A phenylalanine on one of the target's helices stood out at this site, ringed by aromatic side chains of the starting binder. Nearby lay a patch of acidic residues and a hydrophobic surface. The target was a bacterial polymerase nucleotidyl transferase domain-containing protein, and the binder was a 121-residue nanobody. All structures and changes in binding described here came from computation, with nothing measured.

Target sequence: MHPEILRHRDAIAALCRRFGVTRLEVFGSAARGDDFDPARSDVDLLVEFEPGSQRDFAALVEFEEALETVFGRKVDVLERHVLMASHNYIRRRSILADARPFYTETRHAA

Starting nanobody: EVQLVESGGGLVQPGGSLRLSCAASGSISRRGMMAWYRQAPGKGRELVAGIFGDGSTNYADSVKGRFTISRDNAKNTLYLQMNSLRPEDTAVYYCAFIYFSKWLGPVYEYWGQGTLVTVSS

Predicted complex (target, then binder):
Amino acid sequence: MHPEILRHRDAIAALCRRFGVTRLEVFGSAARGDDFDPARSDVDLLVEFEPGSQRDFAALVEFEEALETVFGRKVDVLERHVLMASHNYIRRRSILADARPFYTETRHAA
Amino acid sequence: EVQLVESGGGLVQPGGSLRLSCAASGSISRRGMMAWYRQAPGKGRELVAGIFGDGSTNYADSVKGRFTISRDNAKNTLYLQMNSLRPEDTAVYYCAFIYFSKWLGPVYEYWGQGTLVTVSS
């Protein structure tokens, strides 16, 4: 995982707790670290929210905007349940193969 | 949640004009498209015009030069100006907001109830 992404770990963890995120993963070039441009590349994120938490579109938009503020760059967020429901099994398999853990809620993991 | 309410449909003679409005409530992302779709009897729903958060627009070939999509961000309202109407424009017109994943295409879709446009002599 690219160091430019890793340096934000604590700030992102605070956002995840505030928004009820149980799992956040990085995928794409930021996760592989091989073609990521620290000046320009977007950050691709796979997110899972706590069951029963606010899941409306407004909350998703607010979370994306907060992430962009912390990372200082464009962020593309994909919900895990949306990915798992997709019929594009090739794209789904590729994304899941690249995904690297970045935040996991401690109580959820226990 | 996003709610969309269309108005402005009605009966008009060929060559006439109508202006459709769509009032949106709830949060709308600039990373999506607001759009007008239409569905004629016995046919599938088709895109008429869309406008993205950056202001770029997209039109079906059948309506280019006759229809204009526009958006008033202060009122959170989408418009479709329809000029030089033809009988084949007869359809139920739907307002939509569609959020696109760069990996999966459309992933969140919100639709209005529709407003009927009839073009008939």

Residues are numbered sequentially along each chain, without an antibody numbering scheme. The nanobody approached mainly through CDR1 (here positions 27 to 31) and CDR3 (here 97 to 110), and its F97, Y99, Y108 and Y110 surrounded that phenylalanine, target F57. Each design mutated the binder's running best, initially the starting sequence, and was compared with it.

## Design 1

R31H changed a CDR1 arginine that formed salt bridges with target E64 and E68. In CDR3, W103Y replaced a tryptophan lying against target F27, L78, R91 and I95, and Y108P a tyrosine touching target F57 and E79. The trio was evaluated for binding, and the predicted call was strongly unfavorable. No reliable pose emerged, and the loss could not be assigned to one mutation.

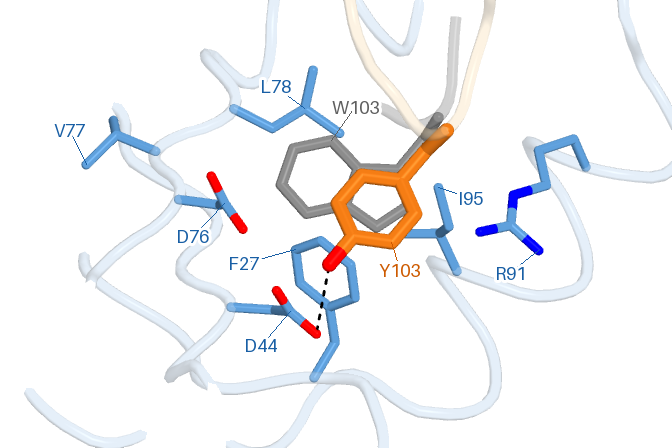
W103Y is shown near target F27, L78, R91 and I95, with the old side chain gray, the new one orange and target residues blue. The close-ups each come from a single predicted structure, whose polar contacts are dashed; the text goes by what most predictions agree on, which may be fewer bonds.

## Design 2

S27A altered a serine resting on target A58, R31F removed the salt bridges to target E64 and E68, and S101Q lengthened a serine that only grazed target L78. In a word, the prediction was "better", and this became the running best.

A27 now reached target V61 too, while F31 lay against target E64, V75 and D76. Q101 contacted target L78 and hydrogen-bonded to both the backbone and side chain of target E79. Binder S29 also gained a hydrogen bond to target E64. The amide's reach and closer packing plausibly outweighed the lost salt bridges, though the mutations shared the credit.

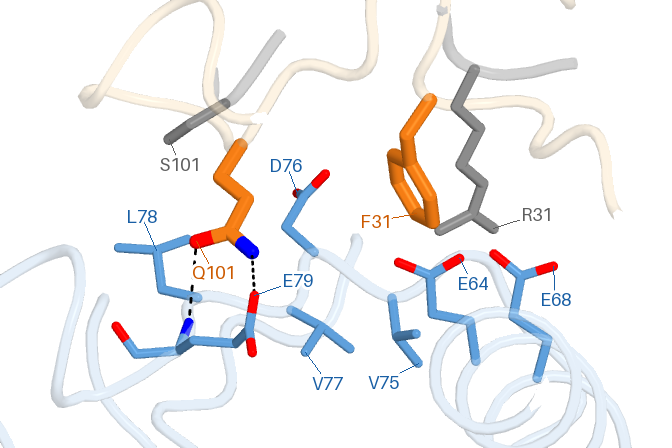
R31F and S101Q are shown with target E64, V75, D76, L78 and E79.

## Design 3

Q101K replaced the amide bonded to target E79, W103T shrank the ring against target F27, R91 and I95, and L104M altered a leucine touching target L78, V82 and L83. This form was predicted to grip far less tightly. K101 turned toward target E64 and D76 to form salt bridges, T103 lost target I95, and M104 lost target V82. The new charge pairs apparently could not repay the lost packing and E79 bonds.

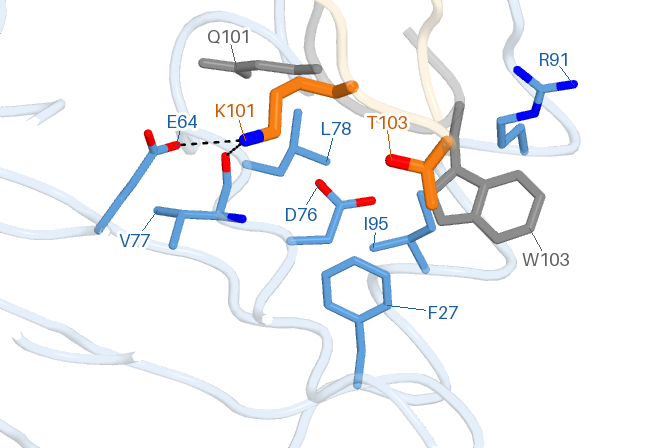
Q101K and W103T are shown with target F27, E64, D76, R91 and I95.

## Design 4

L104G alone removed the side chain that sat against target L78, V82 and L83. The variant's computed affinity decreased sharply, and it could not be placed with confidence. Glycine probably left that hydrophobic patch uncovered and may also have loosened CDR3.

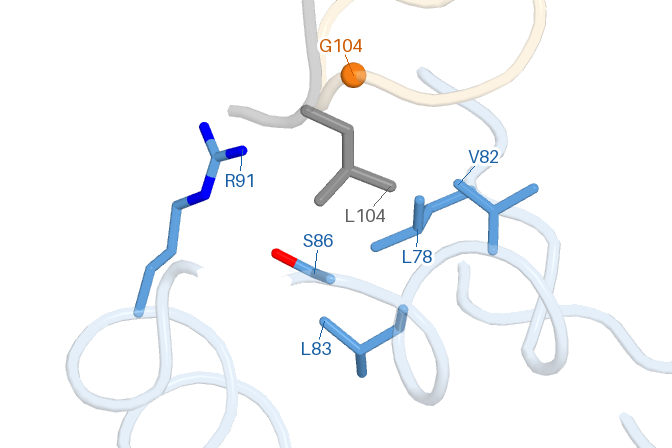
L104G is shown beside target L78, V82 and L83.

## Design 5

S29K lengthened a CDR1 serine that touched target V61 and hydrogen-bonded to target E64. Under this mutation, predicted affinity went down steeply, leaving no dependable structure. Lysine might seem a natural partner for glutamate, but a position this close to the helix probably had room only for something short.

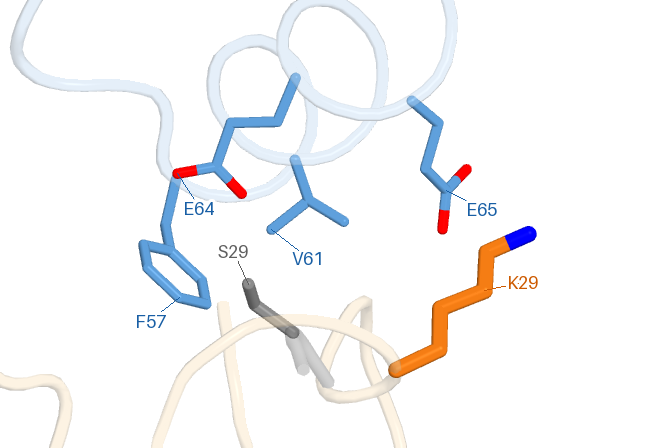
S29K is laid onto the earlier pose, near target V61 and E64.

## Design 6

Y99L replaced a tyrosine that lay against target F57 and L60 and hydrogen-bonded to target E64. Q101R and Y108L replaced the residues bonded to target E79, the latter also touching target F57. On evaluation, the computed verdict was heavily unfavorable, and the binding mode was uncertain. Leucine could supply neither the flat ring nor the hydroxyl of tyrosine, which may have contributed.

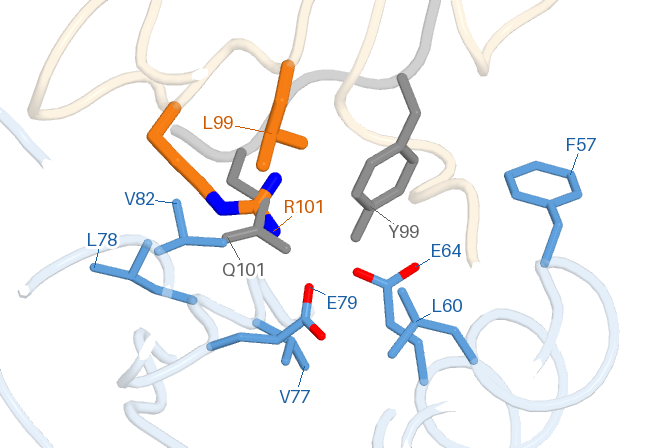
Q101R and Y99L are shown with target F57, L60, E64 and E79.

## Design 7

K102Y exchanged a CDR3 lysine that formed salt bridges with target D44 and D76. Summed up briefly, the prediction was "worse". Y102 settled against target F27, and binder S29 lost its bond to target E64. An added ring contact seemed a poor substitute for a positive charge beside the aspartates.

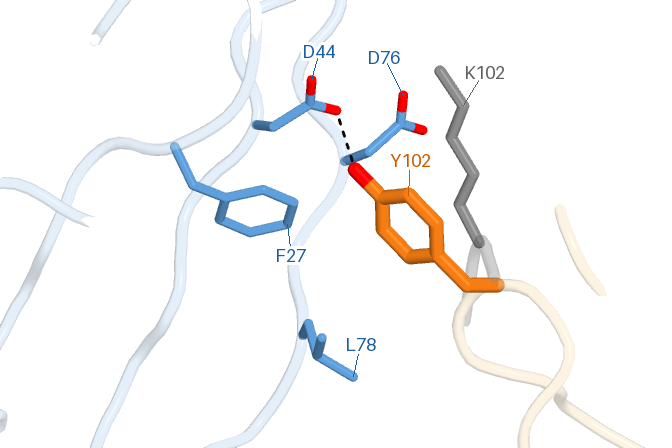
K102Y is shown with target F27, D44 and D76.

## Design 8

R30I replaced an arginine that paired with target E68, lay along target K74 and bonded to the backbone of target V75. Y108I and Y110K replaced tyrosines touching target F57. The modelled grip of this form was much weaker, with no trustworthy pose. A CDR1 salt bridge and aromatic packing were removed together, so either could have mattered.

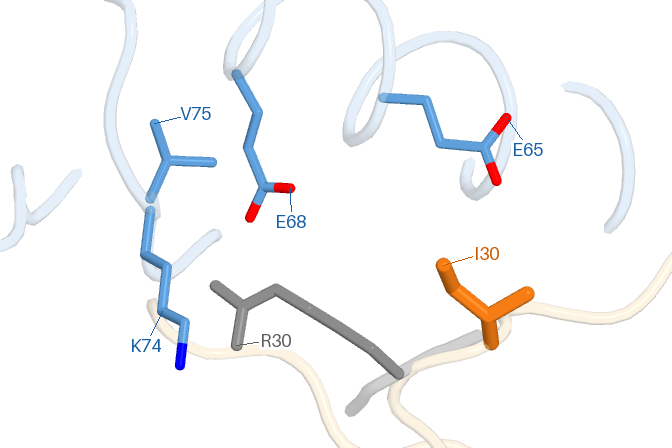
R30I is laid onto the earlier pose, near target E68, K74 and V75.

## Design 9

R30S shortened the partner of target E68, F31R restored arginine where the ring touched target E64, V75 and D76, and Y108R replaced the tyrosine between target F57 and E79. Expected affinity decreased greatly, and the complex was poorly defined. Arginine had been accommodated at 31 in the starting binder, making the other mutations likelier suspects.

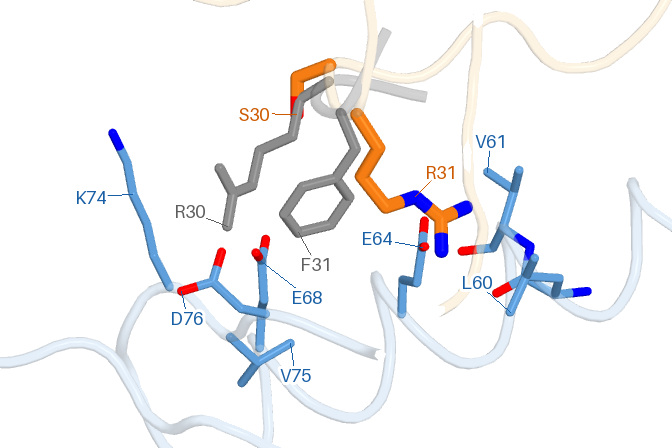
F31R and R30S are laid onto the earlier pose, near target E64, E68 and V75.

## Design 10

S29A removed the hydroxyl bonded to target E64, R30V removed the charge facing target E68, and W103F reduced the ring against target F27, R91 and I95. Under these mutations, computed affinity fell a long way. No credible pose was available to explain it, although CDR1 had given up side chains suited to the acidic helix.

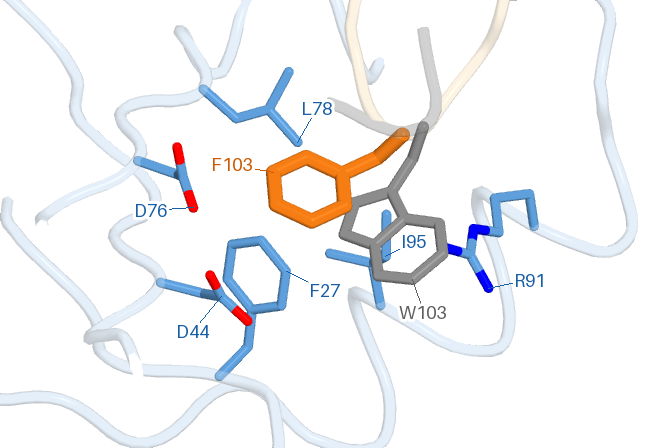
W103F is shown with target F27, R91 and I95.

## Design 11

I28A trimmed an isoleucine that only brushed target V61. Y99L and Y108F altered the tyrosines that flanked target F57 and bonded to target E64 and E79, respectively. When binding was evaluated, the prediction was very unfavorable, without a convincing pose. Losing both hydroxyls was a possible cause, but it was not tested separately.

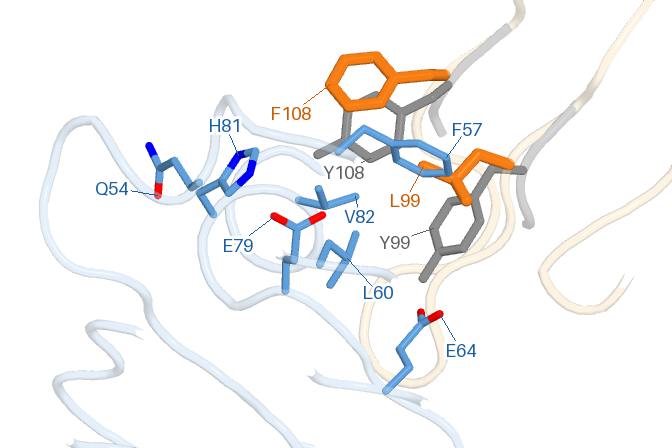
Y108F and Y99L are laid onto the earlier pose, near target F57, E64 and E79.

## Design 12

Y110W alone enlarged a ring at the end of CDR3 that rested on target F57. The one-word prediction was "better", and the mutation joined the running best. W110 still touched only target F57, while binder S29 lost contact with target V61. The contacts did not explain the gain, though a broader indole may have covered the phenylalanine more fully.

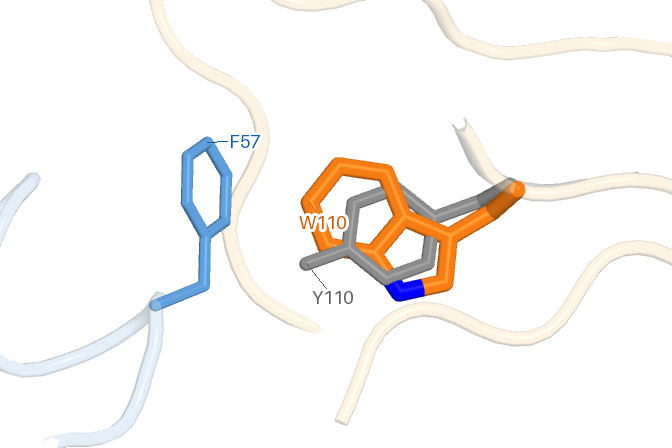
Y110W is shown beside target F57.

## Design 13

Y99R replaced the ring touching target F57, L60 and E64, Q101S withdrew the amide from target E79, and W110Y restored tyrosine beside target F57. This form was expected to hold the target far more loosely, and its position was unresolved. Both reversions had been tolerated before, so suspicion fell mainly on arginine in the largely hydrophobic setting of position 99.

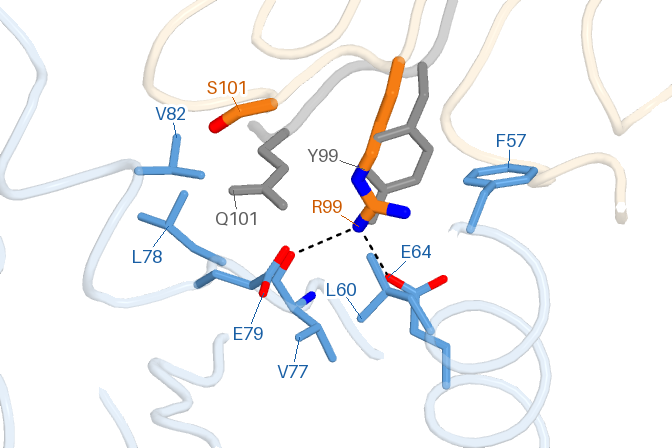
Y99R and Q101S are shown with target F57, L60, E64 and E79.

## Design 14

F97M replaced a ring against target F57, Q101N shortened the amide reaching target E79, and V107E put a charge on a residue touching target V82. The variant's predicted affinity dropped markedly, and no pose was reliable. A carboxylate facing valine, near the acidic E79, was one plausible liability among the three.

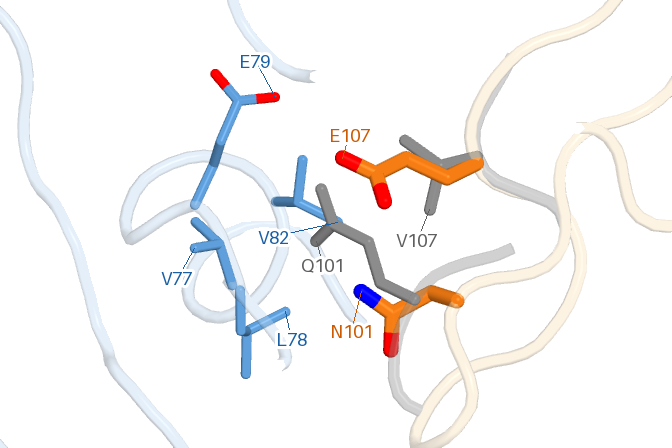
Q101N and V107E are shown with target L78, E79 and V82.

## Design 15

Y108E alone replaced the tyrosine that touched target F57 and donated a hydrogen bond to target E79. Under Y108E, modelled affinity went down sharply. The binder shifted, with E108 pairing with target R55 and binder F31 moving onto target F57 and V61. Glutamate could not mimic the ring and was probably repelled by E79, a cost its new salt bridge did not appear to offset.

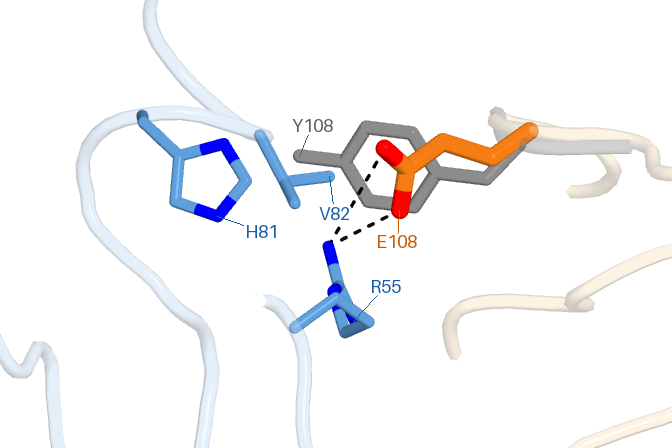
Y108E is shown near target R55, H81 and V82, with the old binder laid onto the new pose.

## Design 16

I28V shortened the residue skimming target V61, R30L removed the partner of target E68, and Y99F deleted the hydroxyl bonded to target E64. The predicted call on this set was strongly unfavorable, and its placement was doubtful. Losing polar links to the helix's glutamates probably mattered more than the trim at 28.

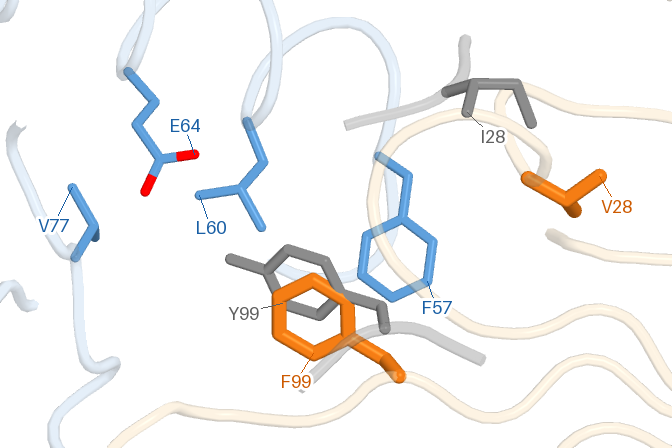
Y99F and I28V are shown with target F57, L60 and E64.

## Design 17

A27Y enlarged the alanine against target A58 and V61, Y99F again removed the hydroxyl facing target E64, and W103F shrank the ring touching target F27, R91 and I95. In short, the computed result was "much worse". Y27 gained target F57, and F103 gained target L78 but lost target I95. Binder positions 29 and 99 both lost their bonds to target E64, suggesting that extra ring contacts could not replace those polar links.

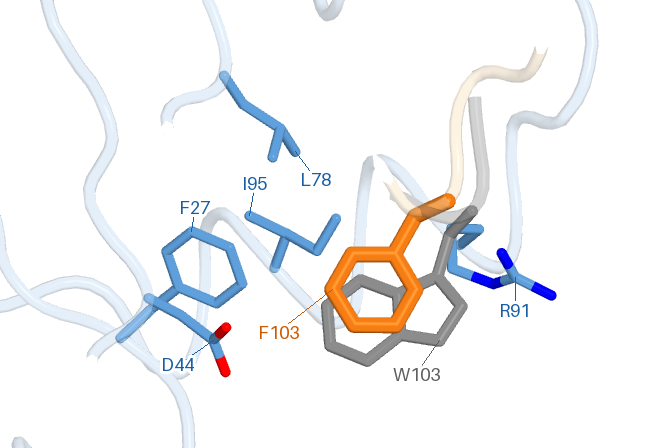
W103F is shown with target F27, L78, R91 and I95.

## Design 18

S29P replaced the serine bonded to target E64, while Y99D and Y108Q replaced the tyrosines linking target F57 with target E64 and E79. This form's predicted grip was far weaker, and no clear binding mode remained. Stripping rings from F57 and setting aspartate near E64 were both plausible causes.

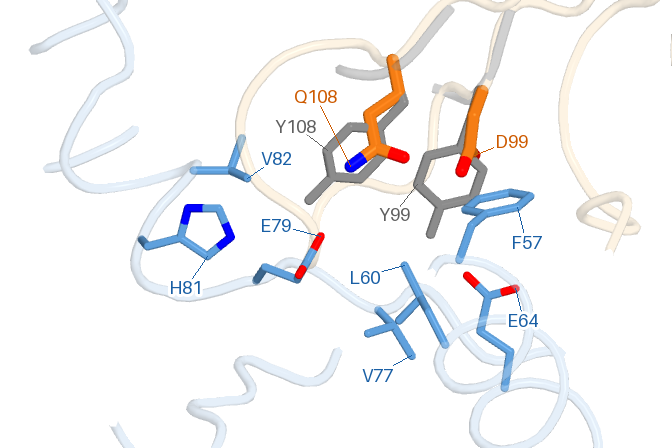
Y99D and Y108Q are laid onto the earlier pose, near target F57, E64 and E79.

## Design 19

A27R lengthened the residue against target A58 and V61, F31Y added a hydroxyl to the ring by target E64, V75 and D76, and L104Y enlarged the leucine on target L78, V82 and L83. The variant's computed affinity decreased. R27 nevertheless paired with target E62 and E65, Y31 bonded to target E68, and Y104 also reached target S86 and R91. Binder R30 lost its backbone bond to target V75, perhaps through crowding, but the contacts did not clearly explain the decline.

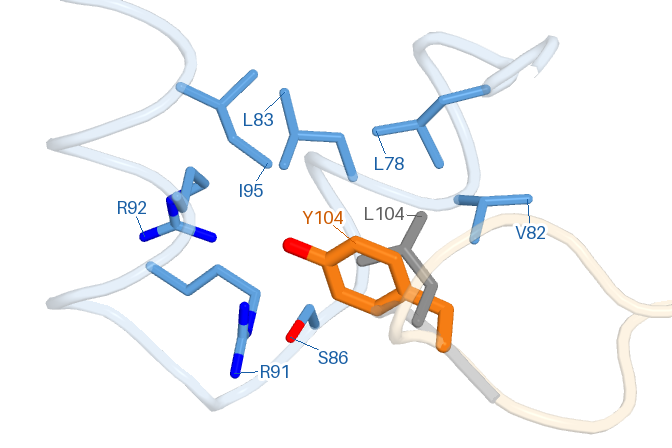
L104Y is shown with target L78, V82, L83, S86 and R91.

## What the predictions favored

The best overall was design 12, carrying S27A, R31F, S101Q and Y110W. It was predicted to bind far better than the starting nanobody, with moderate confidence in its interface.

Final nanobody: EVQLVESGGGLVQPGGSLRLSCAASGAISRFGMMAWYRQAPGKGRELVAGIFGDGSTNYADSVKGRFTISRDNAKNTLYLQMNSLRPEDTAVYYCAFIYFQKWLGPVYEWWGQGTLVTVSS

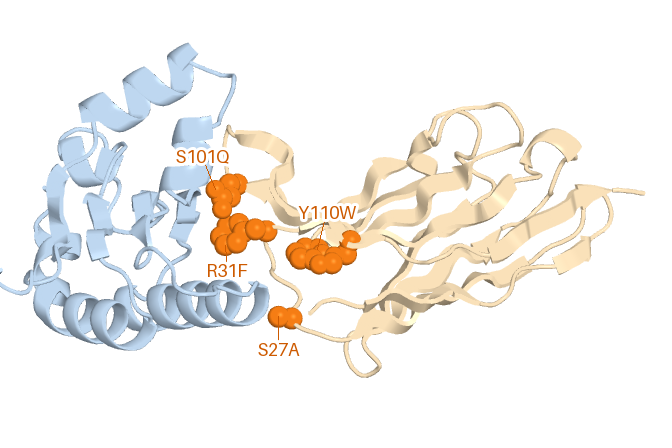
The final complex is shown with the target pale blue, the binder pale orange and the side chains that differ from the start as orange spheres.

The predictions favored aromatic rings around target F57, supplied by binder F97, Y99, Y108 and W110. The target's glutamates were met by neutral hydrogen-bond donors, binder S29 and Y99 for E64 and binder Q101 and Y108 for E79. Positive charge suited binder K102 beside target D44 and D76, and probably binder R30 beside target E68. Binder W103, L104 and V107 covered the largely hydrophobic surface of target F27, L78, V82, L83 and I95, with A27 and F31 adding packing from CDR1.

Single mutations gave the firmest predicted preferences: tryptophan over tyrosine at binder position 110, and no lysine at 29, tyrosine at 102, glycine at 104 or glutamate at 108. Combined mutations argued more tentatively against shrinking W103 or removing the hydroxyl of Y99. Above all, the predictions discouraged trading ring packing and well-placed hydrogen bonds for new salt bridges, even on so acidic a surface.